Biochemist: The target is a DUF2294 family protein from Bacillaceae: MNETSSEIEIRTLKRDIAQVYNRVNQEFYATGVRSQRVDVYDDRIIIFAKHKRVTAFKALSKNFWELTTYADAALIVEFKIKLKKIVEDVTGMKVISVLKDYDPESEDAVCVVIFDEKIL

The starting binder is an antibody Fv, numbered sequentially along each chain: VH: QVQLVQSGAEVKKPGASVKVSCKASGYTFTDYDMHWVRQAPGQGLEWIGYIYPEDGETYYNQKFKNRVTMTRDTSTSTAYMELSRLRSEDTAVYYCARAGPPGDRPRHAFAIWGQGTTLTVSS VL: DIQMTQSPSSLSASVGDRVTITCKASQSLSPLSRNKLNWYQQKPGKAPKLLIYAVSKLQSGVPSRFSGSGSGTDFTLTISPVQAEDFATYYCQQLSGGPSTFGAGTKLELK

Modelled complex:
């Protein structure tokens, strides 16, 4: 049974997004993701990932928790800026918003990339 | 330096099979789709399909689906394309070409090509 | 499947001319595929050479006299000014999630 053109486009998109997310994660957290799932829905991509916190922030968090809390948040801001540019470049679609959060204790991340139009 | 080197010219009779190799060097073989394209004498370019070397997943042009098999050997960084039940109209130059992952330039384009493998199918 | 209709099939030009080659997609490219439109140059006996990717982006090492444009179903490659080394065959390509297709080619010949 042959896949439809749309099914192949979505499979390719998920693979492409997983690769770029992992690459950006290595840049900002010094490690890739150890697991991830990419979902596509309407006008958005939803990325679930697990990865380690920046080792230095983990080491400092006991005695400098305010500094490391700010540093975690600042990383997310820079990550979103970088990811937006790369996703626009890869897909050729305009990104209107990137939403992201990371929980250092569970090592869970979520990221939503919202486009200005439906993906399909 | 990124390079794709293909196996040499082949002469085959109708009904036979051919297996063309494409050895990659200068990059991480498993990160990039490998495409195959052919060109009959005096004709344009015709896309055959691709393989993703990391997991071996393939997608073929429907025209060739029952006659083409693409494989790879990650230990030697080599992709293969086998075409069976050859006909005279399969006479062509066969190229491998690398497409890049997202974030690499050029994206989703064939910047690196093998030198081509000439296949002649004649009785 | 998306077919690429390329025109003209051939044209003659002199060094210094401005030439335009067009490709028309048989249907609108999806949002995910509309930036996956490429142009190649091919000289006899050689593999194709990438000129333009993502509709309008110039490949490294390609002279700026080559440019690409287009949207929707209509895409163009422009060469201005044509140089002696530009006499060759040119192909457009769409690289969608489905089968990739090339235009039939445009042969640029010295007038």
């Amino acid at each position: 049974m042959n896949e439809t053109s749309s099914e192949i486009e979505i499979r390719t998109l998920k693979r492409d997004i997983a690769q770029v997310y992992n690459r950006v994660n290595q840049e900002f957290y010094a490690t890739g993701v150890r697991s991830q799932r990419v979902d596509v829905y309407d006008d958005r991509i939803i990325i679930f990932a697990k990865h380690k916190r920046v080792t230095a922030f983990k080491a400092l968090s006991k005695n400098f928790w305010e500094l490391t809390t700010y540093a975690d948040a600042a990383l997310i801001v820079e990550f979103k800026i970088k990811l937006k540019k790369i996703v626009e470049d890869v897909t050729g679609m305009k990104v209107i918003s990137v939403l992201k959060d990371y929980d250092p204790e569970s090592e869970d991340a979520v990221c939503v990339v919202i486009f200005d139009e439906k993906i399909l | 330096q990124v390079q794709l080197v293909q196996s040499g010219a082949e002469v085959k009779k109708p009904g036979a099979s051919v297996k063309v190799s494409c050895k990659a060097s200068g990059y991480t073989f498993t990160d990039y789709d490998m495409h195959w394209v052919r060109q009959a004498p005096g004709q344009g370019l015709e896309w055959i399909g691709y393989i993703y070397p990391e997991d071996g997943e393939t997608y073929y042009n429907q025209k060739f689906k029952n006659r083409v098999t693409m494989t790879r050997d990650t230990s030697t960084s080599t992709a293969y394309m086998e075409l069976s039940r050859l006909r005279s109209e399969d006479t062509a130059v066969y190229y491998c070409a690398r497409a890049g992952p997202p974030g690499d330039r050029p994206r989703h384009a064939f910047a690196i090509w093998g030198q081509g493998t000439t296949l002649t199918v004649s009785s | 499947d998306i077919q690429m209709t390329q025109s003209p099939s051939s044209l003659s030009a002199s060094v210094g001319d401005r030439v335009t080659i067009t490709c028309k997609a048989s249907q609108s490219l999806s949002p995910l595929s509309r930036n996956k439109l490429n142009w190649y140059q091919q000289k006899p006996g050689k593999a194709p050479k990438l000129l333009i990717y993502a509709v309008s982006k110039l490949q490294s090492g390609v002279p700026s006299r080559f440019s690409g444009s287009g949207s929707g179903t209509d895409f163009t490659l422009t060469i201005s000014p044509v140089q002696a080394e530009d006499f060759a065959t040119y192909y457009c390509q769409q690289l969608s999630g489905g089968p990739s297709t090339f235009g039939a080619g445009t042969k640029l010949e010295l007038k």

Where does it sit?

Structural biologist: On a largely helical surface. The heavy chain pairs with target R15, R23 and D89, while light CDR-L1 covers target E9, L13, M93 and E117. All structures and outcomes here are computed predictions, unchecked by experiment.

Biochemist: Does binding rise after heavy D33->W/R107->M?

Structural biologist: No, it is predicted to fall. Heavy W33 lies against target R15 but loses aspartate's salt bridge, while heavy M107 still touches target V90. Heavy D55 and E57 pair with that arginine instead, apparently without compensating. Neither swap stays.

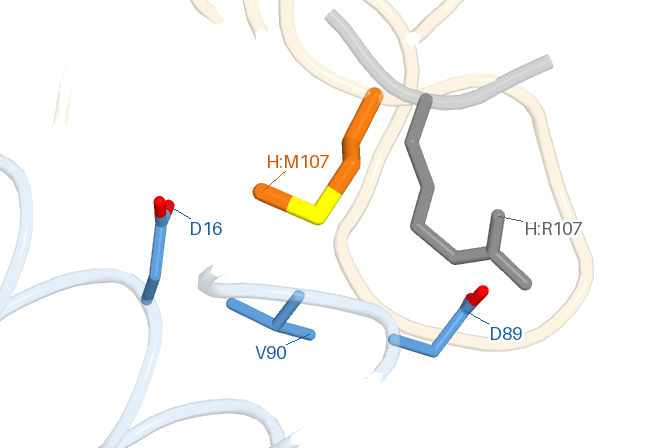
Heavy R107->M near target D16, D89 and V90, with the old side chain gray, the new orange and target residues blue. Here and below, any dashes link polar atoms that lie close in one sampled model; the description keeps to bonds found in a majority of the models.

Biochemist: Rate heavy Y52->D/heavy R105->E/light P31->V as positive, negative or null for affinity.

Structural biologist: Strongly negative, as modelled. Originally, heavy Y52 rests on target R15, heavy R105 pairs with target D89, and light P31 meets target M93 and E117. The variant cannot be placed reliably, so repulsion between the new glutamate and target D89 is only a guess.

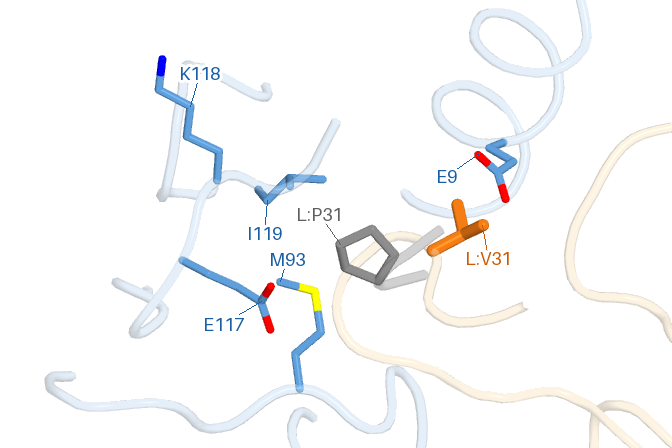
Light P31->V, overlaid on the earlier pose, near target M93 and E117.

Biochemist: Compared with the best design so far, does light P31->Y/G97->Q improve binding?

Structural biologist: No, predicted binding declines sharply. Light P31 sits against target M93 and E117, and light G97 grazes target S5, I8 and E9. Larger residues may crowd these spots, but their contacts are uncertain.

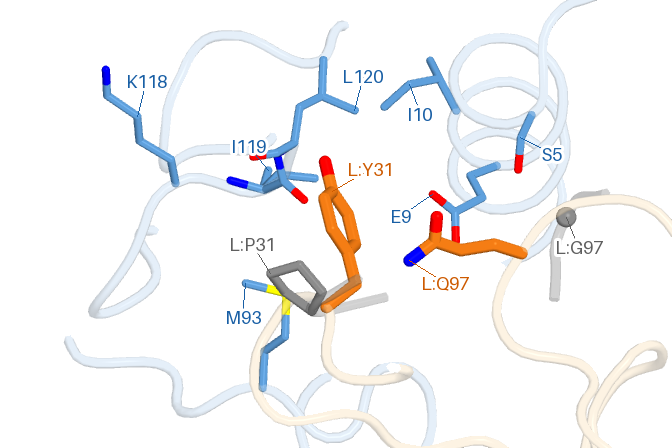
Light P31->Y/G97->Q, overlaid on the earlier pose, near target S5, E9 and M93.

Biochemist: Briefly: heavy Y52->D/light N35->Y and binding?

Structural biologist: The swaps are expected to impair it severely. They remove the ring against target R15 and add bulk beside target G92. With no dependable arrangement, neither can be singled out.

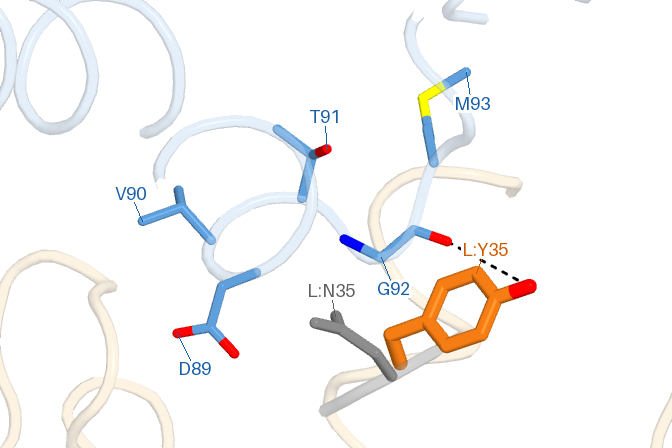
Light N35->Y near target T91, G92 and M93.

Biochemist: Say we engineer light S30->R/P31->W/G97->I. Gain, loss or no real change?

Structural biologist: A large computed loss. The light S30 hydroxyl that hydrogen-bonds to target E9 is gone, and all three positions grow. Crowding is plausible, though where this variant sits is unresolved.

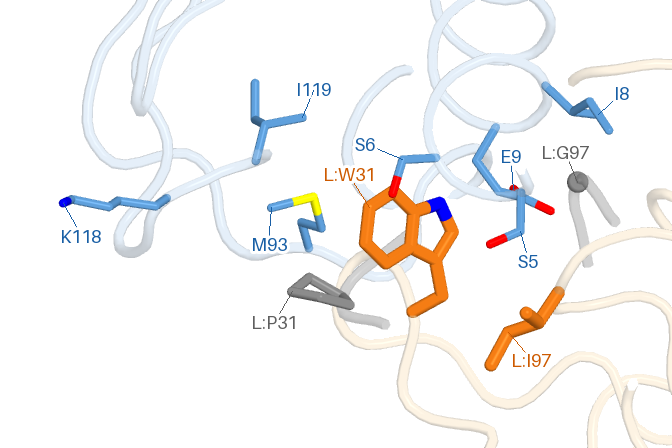
Light P31->W/G97->I near target I8, E9 and M93.

Biochemist: Does heavy D33->K/light P31->A do anything to binding at all?

Structural biologist: Yes, it greatly weakens predicted binding, leaving no trustworthy placement. Lysine may repel target R15, the aspartate's former partner, and alanine may loosen the loop against target M93. The start remains the best design so far.

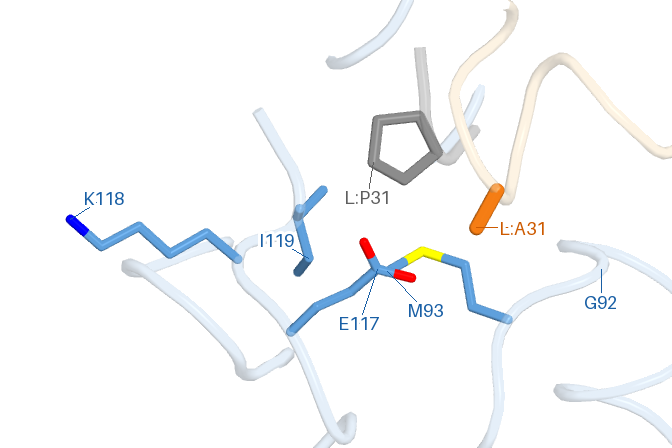
Light P31->A, overlaid on the earlier pose, near target M93 and E117.

Biochemist: Does binding rise after heavy E57->S/heavy R105->K/light L95->S?

Structural biologist: Yes, it rises in the prediction, and all three swaps carry forward. Heavy 57 still only brushes target R11, heavy K105 keeps the salt bridge to target D89, and light 95 has no stable contact either way. The heavy P102 backbone gains a hydrogen bond to target R23, but the contacts don't reveal which swap helps.

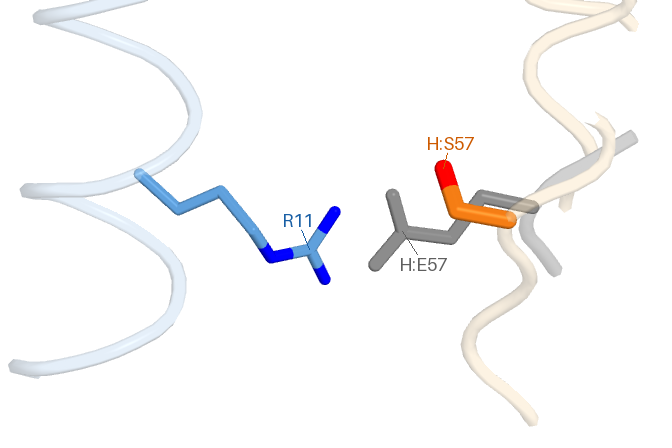
Heavy E57->S near target R11.

Biochemist: Is light K57->N/P99->I positive, negative or null for affinity?

Structural biologist: Most likely positive, as modelled. Light 57 gives up its salt bridge to target D89. Light 99, previously just grazing target S5, now nestles against target I8, a hydrophobic match that may outweigh that loss. Hydrogen bonds also appear from heavy K65 to target N2 and from light S96 to target E9. Both swaps stay.

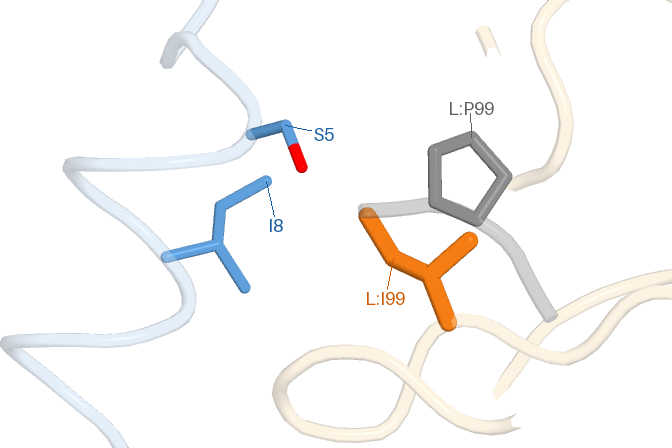
Light P99->I near target S5 and I8.

Biochemist: Against the best design so far, does heavy S57->E/G103->D improve binding?

Structural biologist: No, computed binding is on a par. From little or no contact, heavy E57 and D103 form salt bridges with target R11 and R23, respectively. The contacts don't explain the flat result, and the pair is dropped.

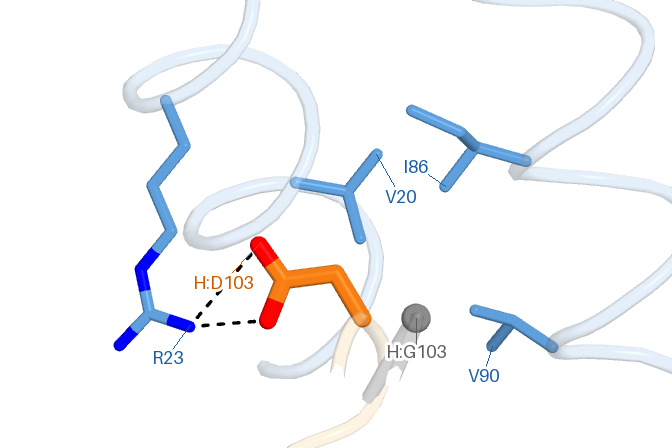
Heavy G103->D near target V20, R23 and V90.

Biochemist: In short: heavy P102->W/light N35->Y and binding?

Structural biologist: The pair impairs predicted binding. Heavy P102 fits against target D16, Q19, V20 and V90, its backbone bonded to target R23. Tryptophan, perhaps too bulky, merely skims target V90. Light 35 stays marginal near target G92. Neither is kept.

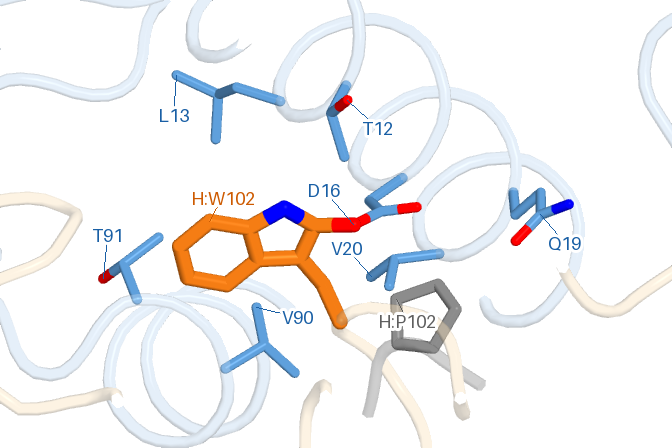
Heavy P102->W near target D16, Q19, V20 and V90.

Biochemist: Suppose we introduce heavy P102->M/light G97->N. Gain, loss or no real change?

Structural biologist: A modelled loss, so both are discarded. Methionine retains most of proline's contacts, apart from target V90. Light N97 keeps the backbone hydrogen bond to target T12 and adds packing there and on target E9, while heavy K65 loses its bond to target N2. Proline's rigidity or glycine's flexibility may matter.

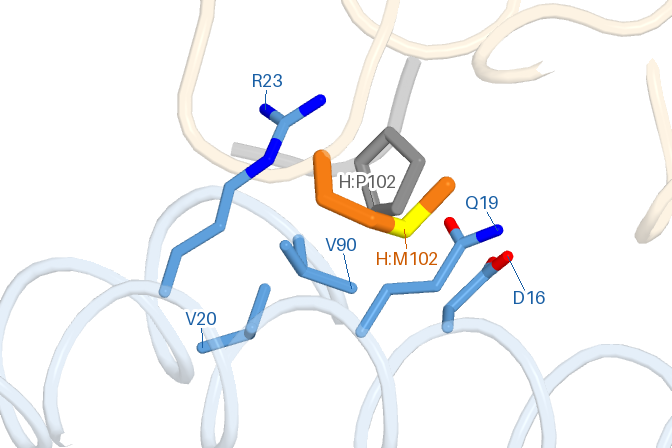
Heavy P102->M near target D16, Q19, V20 and R23.

Biochemist: Does heavy P102->K/light S33->K affect binding at all?

Structural biologist: Yes, it is predicted to weaken it greatly. Heavy K102 holds none of proline's contacts, light 33 and S30 both lose hydrogen bonds to target E9, and light L32 leaves target L13. Light K36 now pairs with target E9 and light N35 meets target G92, apparently a poor exchange. The variant is set aside.

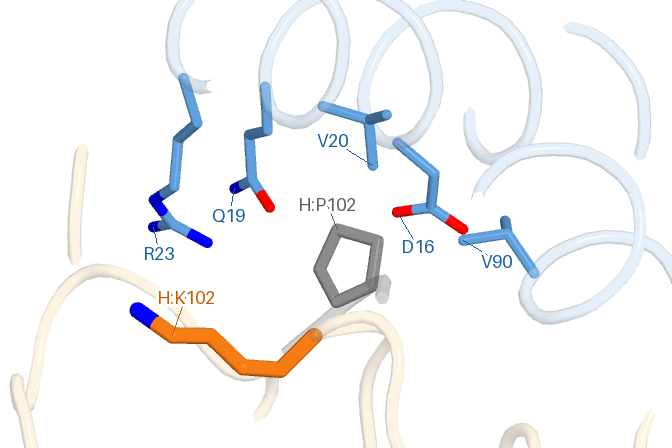
Heavy P102->K near target D16, V20 and R23.

Biochemist: Does binding rise after heavy Y50->H/Y52->F/Y59->R?

Structural biologist: No, expected binding falls, so the tyrosines stay. Heavy 50 loses its faint contacts. Heavy F52 lacks the hydroxyl that bonds to target Q19 and scarcely reaches target R15. Heavy R59 still meets target I8, but light I99 no longer does, and heavy K65 loses its bond to target N2. The cost may be shared.

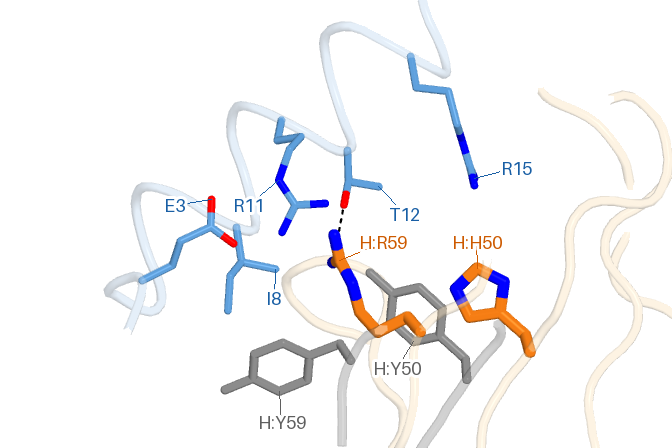
Heavy Y50->H/Y59->R near target I8, R11 and T12.

Biochemist: Rate heavy S57->E/D104->T as positive, negative or null for affinity.

Structural biologist: Positive, by the prediction, and both are kept. Neither position has a steady contact beforehand. Heavy E57 forms a salt bridge with target R11 despite nearby target E3, and heavy T104 brushes target R23 and V90. New hydrogen bonds join the heavy G103 backbone to target D16 and light K36 to the target T91 backbone. Those from heavy Y52 to target Q19 and light S96 to target E9 disappear, as does light L32's packing against target T91. Since the same glutamate brings no gain alongside heavy D103, threonine may help settle CDR-H3, though no variant isolates it.

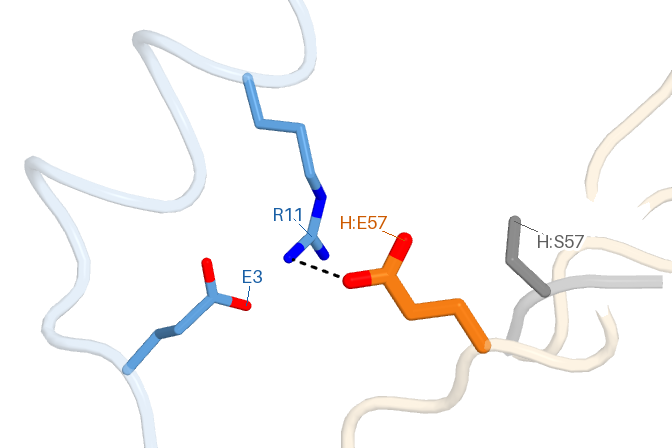
Heavy S57->E near target E3 and R11.

Biochemist: Which design is best overall?

Structural biologist: That one, with a confidently modelled interface and far better predicted binding than the start. It carries heavy D104->T/R105->K and light K57->N/L95->S/P99->I, with heavy E57 restored: VH: QVQLVQSGAEVKKPGASVKVSCKASGYTFTDYDMHWVRQAPGQGLEWIGYIYPEDGETYYNQKFKNRVTMTRDTSTSTAYMELSRLRSEDTAVYYCARAGPPGTKPRHAFAIWGQGTTLTVSS VL: DIQMTQSPSSLSASVGDRVTITCKASQSLSPLSRNKLNWYQQKPGKAPKLLIYAVSNLQSGVPSRFSGSGSGTDFTLTISPVQAEDFATYYCQQSSGGISTFGAGTKLELK

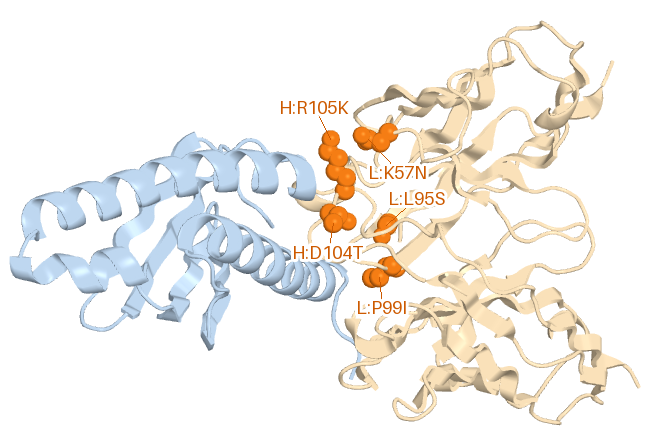
The final complex, target pale blue and binder pale orange, with side chains that differ from the start as orange spheres.

Biochemist: What does this target want from a binder?

Structural biologist: The predictions favor matched charges: acids at heavy 33 and 57 for target R15 and R11, and bases at heavy 105 and 107 for target D89 and D16 and at light 34 for target E117. They favor tyrosines at heavy 50, 52 and 59, small hydroxyls at light 30 and 33 for target E9, and hydrophobic side chains at light 32 and 99 for target L13 and I8.

Because swaps come in groups, the warnings are tentative: avoid replacing the prolines at light 31 and heavy 102, enlarging light G97 or N35, or reversing paired charges. Extra salt bridges alone do not guarantee better predicted binding.